A minibinder against a bacterial ferredoxin

The starting design was a helical minibinder of 91 residues, and it had no reliably predicted way of sitting on its target, a bacterial ferredoxin. All structures here were computed, and every verdict on binding is a prediction from a modelled interface, not a measurement.

Target sequence: MAITKVWIEEGCTACGLCEDICPDIFKVQDGTTVVINDKYYAHEEGIREAAENCPVEVIQFTERRDD

Starting design: SSYEEIIERVEELIEIAREAGLDDLAEDLREFKEDVEEGKDPKELIKELMRIFKKLKKAIKESDVDEERARIIKMAFAEIFKLLNRLRNRQ

Predicted starting complex, target first:
């Protein structure tokens, strides 16, 4: 499985947890979180962990089967 | 002060945890509250709260806490994280 898209839905509280988990992908800016690059392949575990631990569940991603 | 607002939110969360039967969580939060009262570095407070939140997620998976109550507790954590992040950014 490979992550193909990552985005932040409305409702982010700017709590900073995702940035602490995966700073290469997530940055808290202007009261929300932004995705700061598209090198998802290098950071898939961090993206999954950030999404799993988001208290308000606003981190979403899509993935594609490799086979 | 921002520390005082955080303390108030933590006190509310402690009561919510106690009412949910999550006594270990309530105890961890009381210790966290003491560190906030001492004015510890917001970066260290965020680390402490993150550890507690991870324990909560494990406890929710293993327990009888219903989804509505779990959501309320998670939202309370999110608010406290937000206040800590704001405090850190003012420093």
């Amino acid at each position: 499985m490979a992550i193909t898209k990552v985005w932040i839905e409305e409702g982010c509280t700017a709590c900073g947890l995702c940035e602490d988990i995966c700073p290469d992908i997530f940055k808290v800016q202007d009261g929300t979180t932004v995705v700061i690059n598209d090198k998802y392949y290098a950071h898939e575990e961090g993206i999954r962990e950030a999404a799993e631990n988001c208290p308000v569940e606003v981190i979403q991603f899509t993935e594609r089967r490799d086979d | 002060s921002s520390y005082e607002e955080i303390i108030e939110r933590v006190e509310e969360l402690i009561e919510i945890a106690r009412e949910a039967g999550l006594d270990d969580l309530a105890e961890d939060l009381r210790e966290f509250k003491e560190d906030v009262e001492e004015g510890k570095d917001p970066k260290e407070l965020i680390k402490e709260l993150m550890r507690i939140f991870k324990k909560l997620k494990k406890a929710i998976k293993e327990s009888d806490v219903d989804e509505e109550r779990a959501r309320i507790i998670k939202m309370a954590f999110a608010e406290i994280f937000k206040l800590l992040n704001r405090l850190r950014n003012r420093q």

Each mutant was made from the running best, initially the starting design, and compared with it.

The short version for M50N/K54N: likely worse binding. Asparagine replaced both Met50 and Lys54 in the binder's third helix, removing a hydrophobic side chain and a positive charge. Neither design had a dependable placement on the target, so contacts could not explain the loss. The changes were dropped.

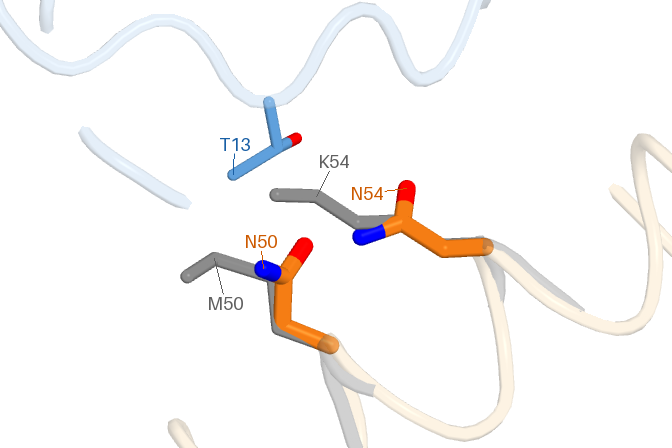
M50N/K54N near target Thr13, with the old binder laid onto the new pose, old side chains in gray, new ones in orange and target residues in blue. Dashes in these pictures mark polar contacts in a single prediction; a bond that most other predictions lack is treated as absent in the text.

Against the running best, M75L/A78L was predicted to make a poorer binder. Both leucines went into the fourth helix, one replacing a flexible methionine and the other a much smaller alanine. The binder's position remained uncertain, and neither change could be blamed alone. The pair was set aside.

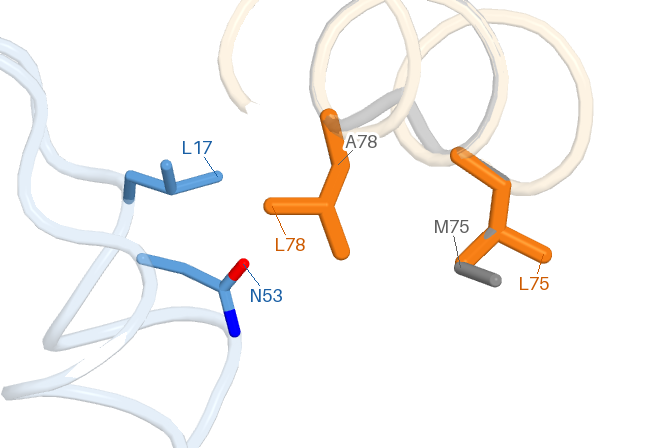
M75L/A78L with target Leu17 and Asn53, the old binder laid onto the new pose.

Carrying E68S, the binder formed a modelled interaction that roughly matched that of the running best. Trading an acid for a small polar residue in the fourth helix produced no settled interface, and the change was not kept.

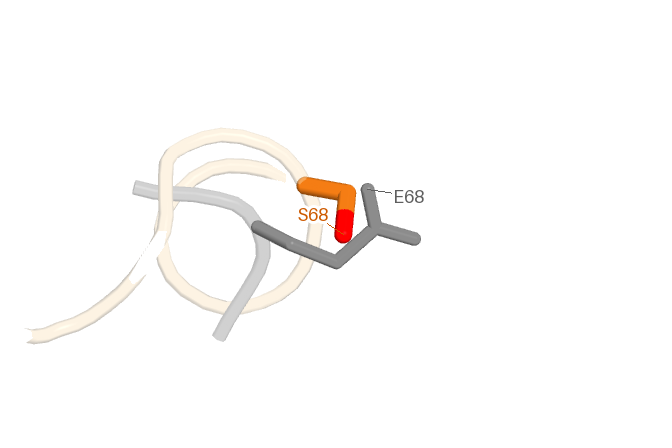
E68S, with no target residue close enough to be drawn.

With F53L/K74R, the binder was predicted to hold the target about as firmly as before. Its position 53, in the third helix, stayed hydrophobic, and position 74, in the fourth, stayed positive. These conservative changes left the docking unresolved and were not retained.

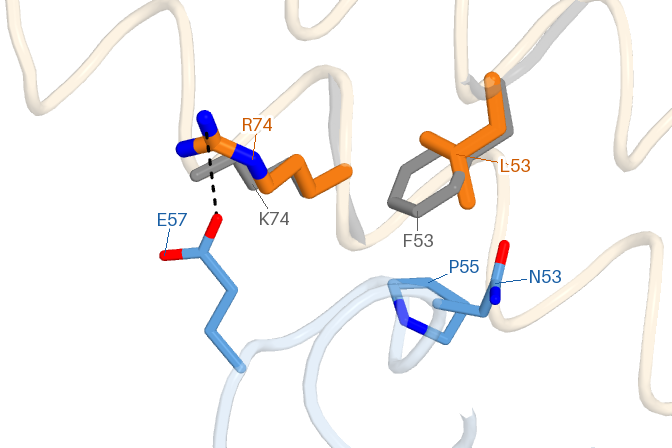
F53L/K74R with target Asn53, Pro55 and Glu57, the old binder overlaid on the new pose.

K54L/R88Y, when placed in the running best, left computed binding about where it was. The third and fourth helices each lost a positive charge and gained nonpolar surface, but no trustworthy contacts emerged. The starting design stayed.

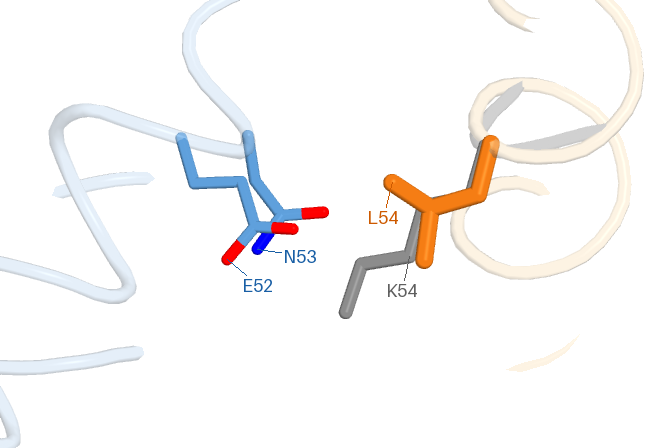
K54L with target Glu52 and Asn53, the old binder overlaid on the new pose.

In comparison to the running best, the binder carrying K61P/N85Q showed essentially no change in predicted affinity. Proline, which tends to disrupt helices, entered the third helix, while the amide at position 85 in the fourth grew longer. The binder still lacked a definite seat, and neither change was kept.

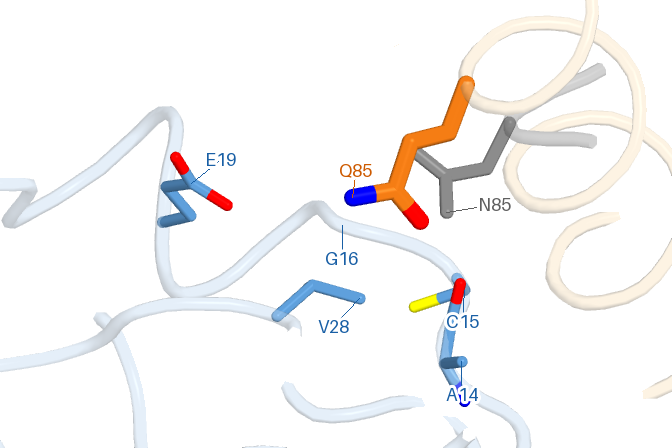
N85Q with target Ala14, Cys15, Gly16, Glu19 and Val28.

The short version for N85L: likely far better binding. The binder now took up a well-defined position, with Leu85 of its fourth helix lying against target Gly16, Leu17 and Asp20. An amide is costly to bury without hydrogen-bond partners, whereas leucine can cover the exposed surface at a glycine and nestle against another leucine. That probably explains why it did what neither asparagine nor glutamine had done. This mutant became the running best.

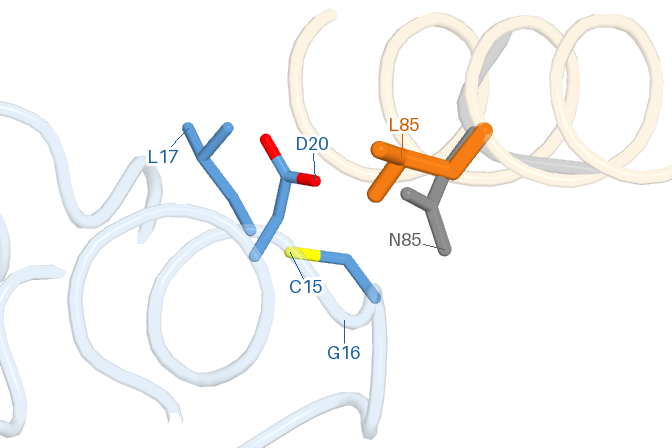
N85L with target Cys15, Gly16, Leu17 and Asp20, the old binder laid onto the new pose.

Against the running best, F53V/K82A was predicted to make a far better binder. In the third helix, binder Phe53 had rested on target Asn53, Cys54 and Pro55; the smaller valine touched only Pro55. In the fourth, Ala82 kept the contact that lysine had made with target Cys15. Nearby, binder Lys57 gained a hydrogen bond to the backbone of target Cys54 and a contact with target Glu57, while binder Lys74 moved from that glutamate to target Val56. Smaller side chains may have let the helices settle more snugly against the target's loops, though neither change was tested alone. Both were carried forward.

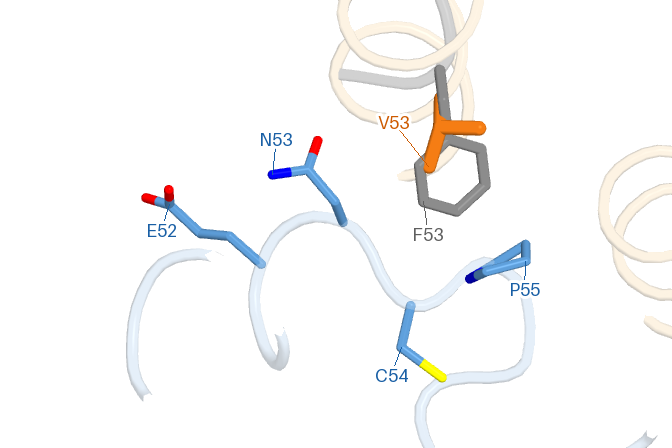
F53V with target Glu52, Asn53, Cys54 and Pro55.

Carrying Y3R/R88K, the binder formed a predicted interaction about as strong as that of the running best. Position 3, in its first helix, made no lasting target contact with either side chain. Binder Lys88 preserved the salt bridge that arginine had made with target Asp20, suggesting that either positive residue would serve. Binder Lys54 and Phe81 picked up contacts with target Glu52 and Cys15 respectively, and binder Lys74 lost target Val56. The mutant was not adopted.

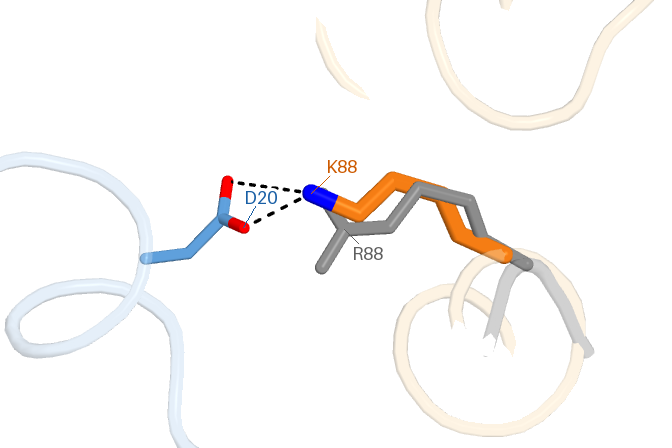
R88K with target Asp20.

With V53N/R88K, the binder was predicted to hold the target more firmly. Binder Val53 had leaned on target Pro55; the asparagine replacing it instead made a hydrogen bond to the backbone of the target's own Asn53. Binder Lys88 again paired with target Asp20, and binder Lys74 again lost target Val56. Since R88K had made little difference alongside Y3R, the new hydrogen bond is a plausible source of the gain, although V53N was never tried alone. A short amide is well suited to meeting exposed backbone. Both changes entered the running best.

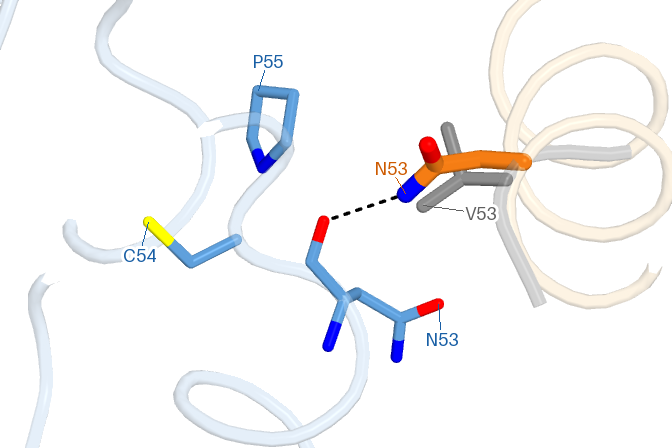
V53N on the binder, with target Asn53, Cys54 and Pro55.

K57N/A78L, when placed in the running best, shifted predicted binding sharply for the worse. Binder Lys57 had donated hydrogen bonds to the backbone of target Glu52 and Cys54 and lain against target Glu57, while binder Ala78 had fitted against target Thr13 and Pro55. The mutant could no longer be placed with confidence. Asparagine may have been too short to reach the backbone, leucine too large for the alanine's space, or both. The pair was rejected.

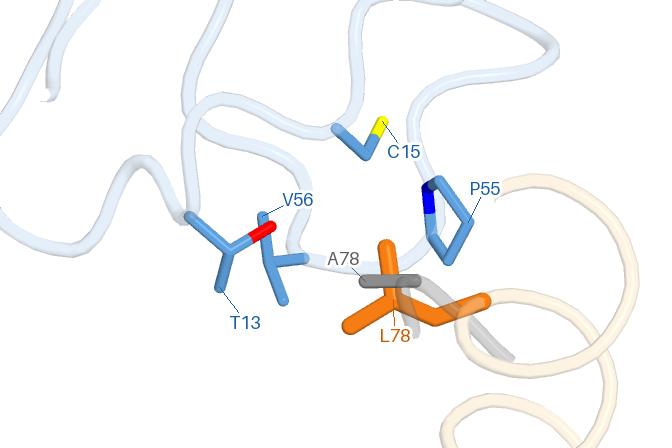
A78L with target Thr13, Cys15, Pro55 and Val56.

In comparison to the running best, the binder carrying D23Y/M75I showed about the same computed affinity. Position 23, in its second helix, had no consistent contact before or after, and Ile75 only grazed target Val56, as methionine had. Neither side chain seemed engaged enough to matter, and neither change was kept.

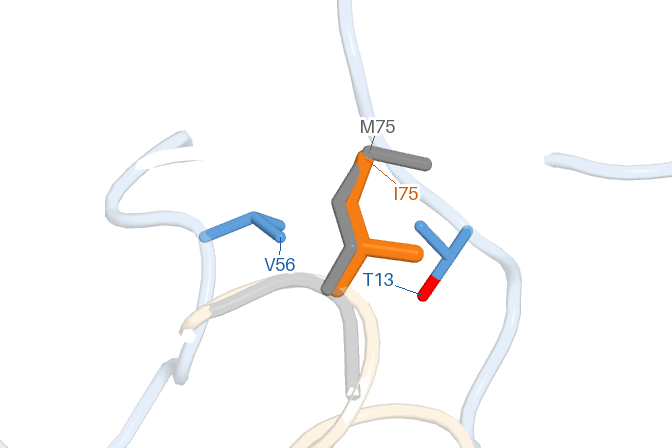
M75I with target Thr13 and Val56.

The short version for I72A: likely no change in binding. Although it belonged to the fourth helix, position 72 did not steadily engage the target as isoleucine or as alanine. Binder Met75 gained a contact with target Thr13 without evident benefit, and the running best stood.

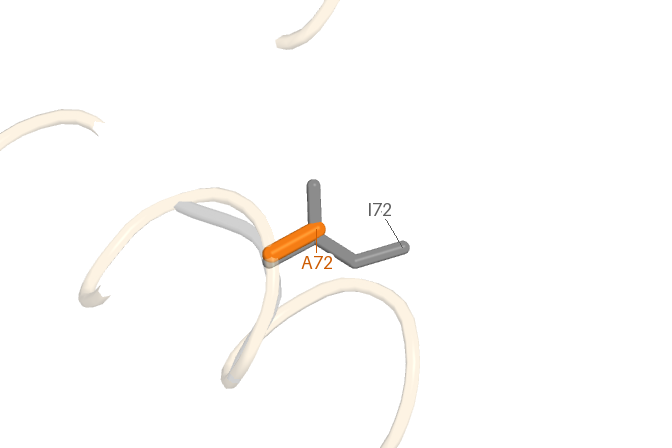
I72A, with no target residue near enough to be shown.

Against the running best, K54Y/A78I was predicted to make a far poorer binder. Binder Lys54 had only brushed target Glu52 and Asn53, whereas Ala78 had sat directly against target Thr13 and Pro55. With both enlarged, the binder lost its defined position. Every mutant with a bulkier residue at 78 had fared worse, which suggests crowding there, but each carried a second change, so the tyrosine could also have contributed here. The mutant was discarded.

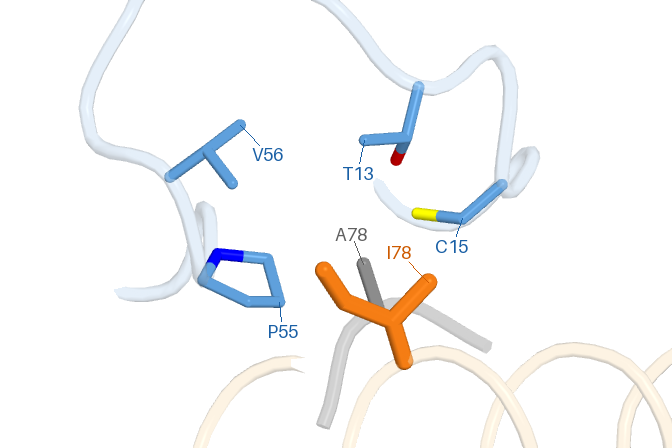
A78I with target Thr13, Cys15, Pro55 and Val56.

Carrying L85I, the binder formed a modelled interaction on a par with that of the running best. Isoleucine kept the contacts with target Gly16 and Leu17 but not Asp20, and binder Met50 gained a contact with target Ile21. The patch appeared to accept either branched hydrophobic shape. Leucine was retained.

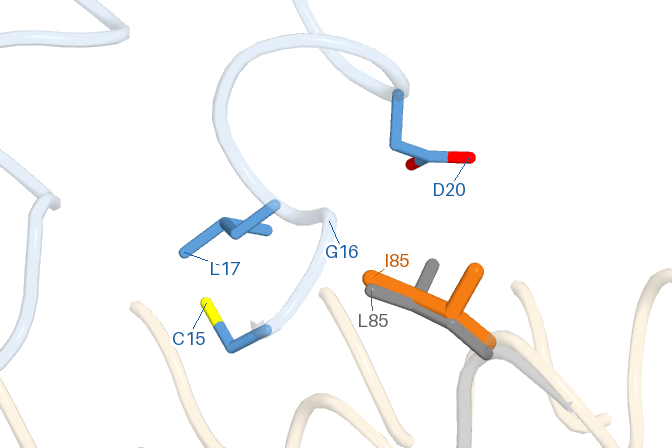
L85I with target Cys15, Gly16, Leu17 and Asp20.

With E12Q, the binder was expected to hold the target about as firmly as before. The change removed a negative charge from the first helix, at a position where neither residue kept contact with the target. It was not carried forward.

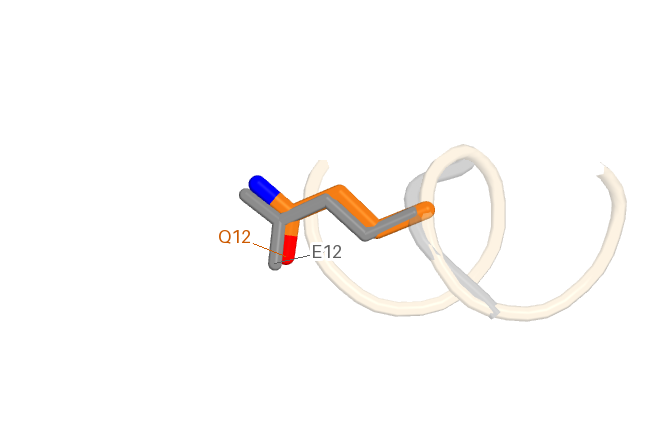
E12Q, with no target residue close enough to appear.

The best design overall was the one produced by V53N/R88K, which differed from the start by F53N/K82A/N85L/R88K. It was predicted to bind far better than the starting design, through a confidently modelled interface on its third and fourth helices.

Final design: SSYEEIIERVEELIEIAREAGLDDLAEDLREFKEDVEEGKDPKELIKELMRINKKLKKAIKESDVDEERARIIKMAFAEIFALLLRLKNRQ

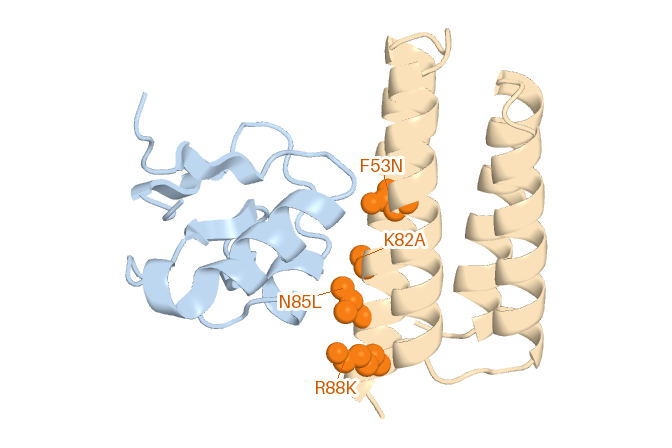
The final complex, with the target in pale blue, the binder in pale orange and side chains that differ from the start as orange spheres.

Taken together, the predictions favored a closely fitted hydrophobic center bordered by polar contacts. The clearest preference was for leucine or isoleucine at binder position 85, over target Gly16 and Leu17. Binder Phe81 lay against target Leu17 and Pro55, and binder Met50 against target Leu17 and Asn53, though neither was tested on its own. Alanine appeared to suit binder position 78, facing target Thr13 and Pro55, and position 82, facing target Cys15.

Around that center, the predictions favored side chains that could hydrogen-bond to the target's backbone from Glu52 to Cys54: asparagine at binder position 53 and lysine at 57. Positive residues met the target's acids, with binder Lys74 pairing with target Glu57 and either lysine or arginine at 88 pairing with target Asp20. Changes at binder positions 3, 12, 23 and 72, which lacked steady contacts, offered no predicted gain. The models argued against a polar amide at 85 and, with the caution owed to paired changes, against enlarging Ala78 or shortening Lys57 on the binder.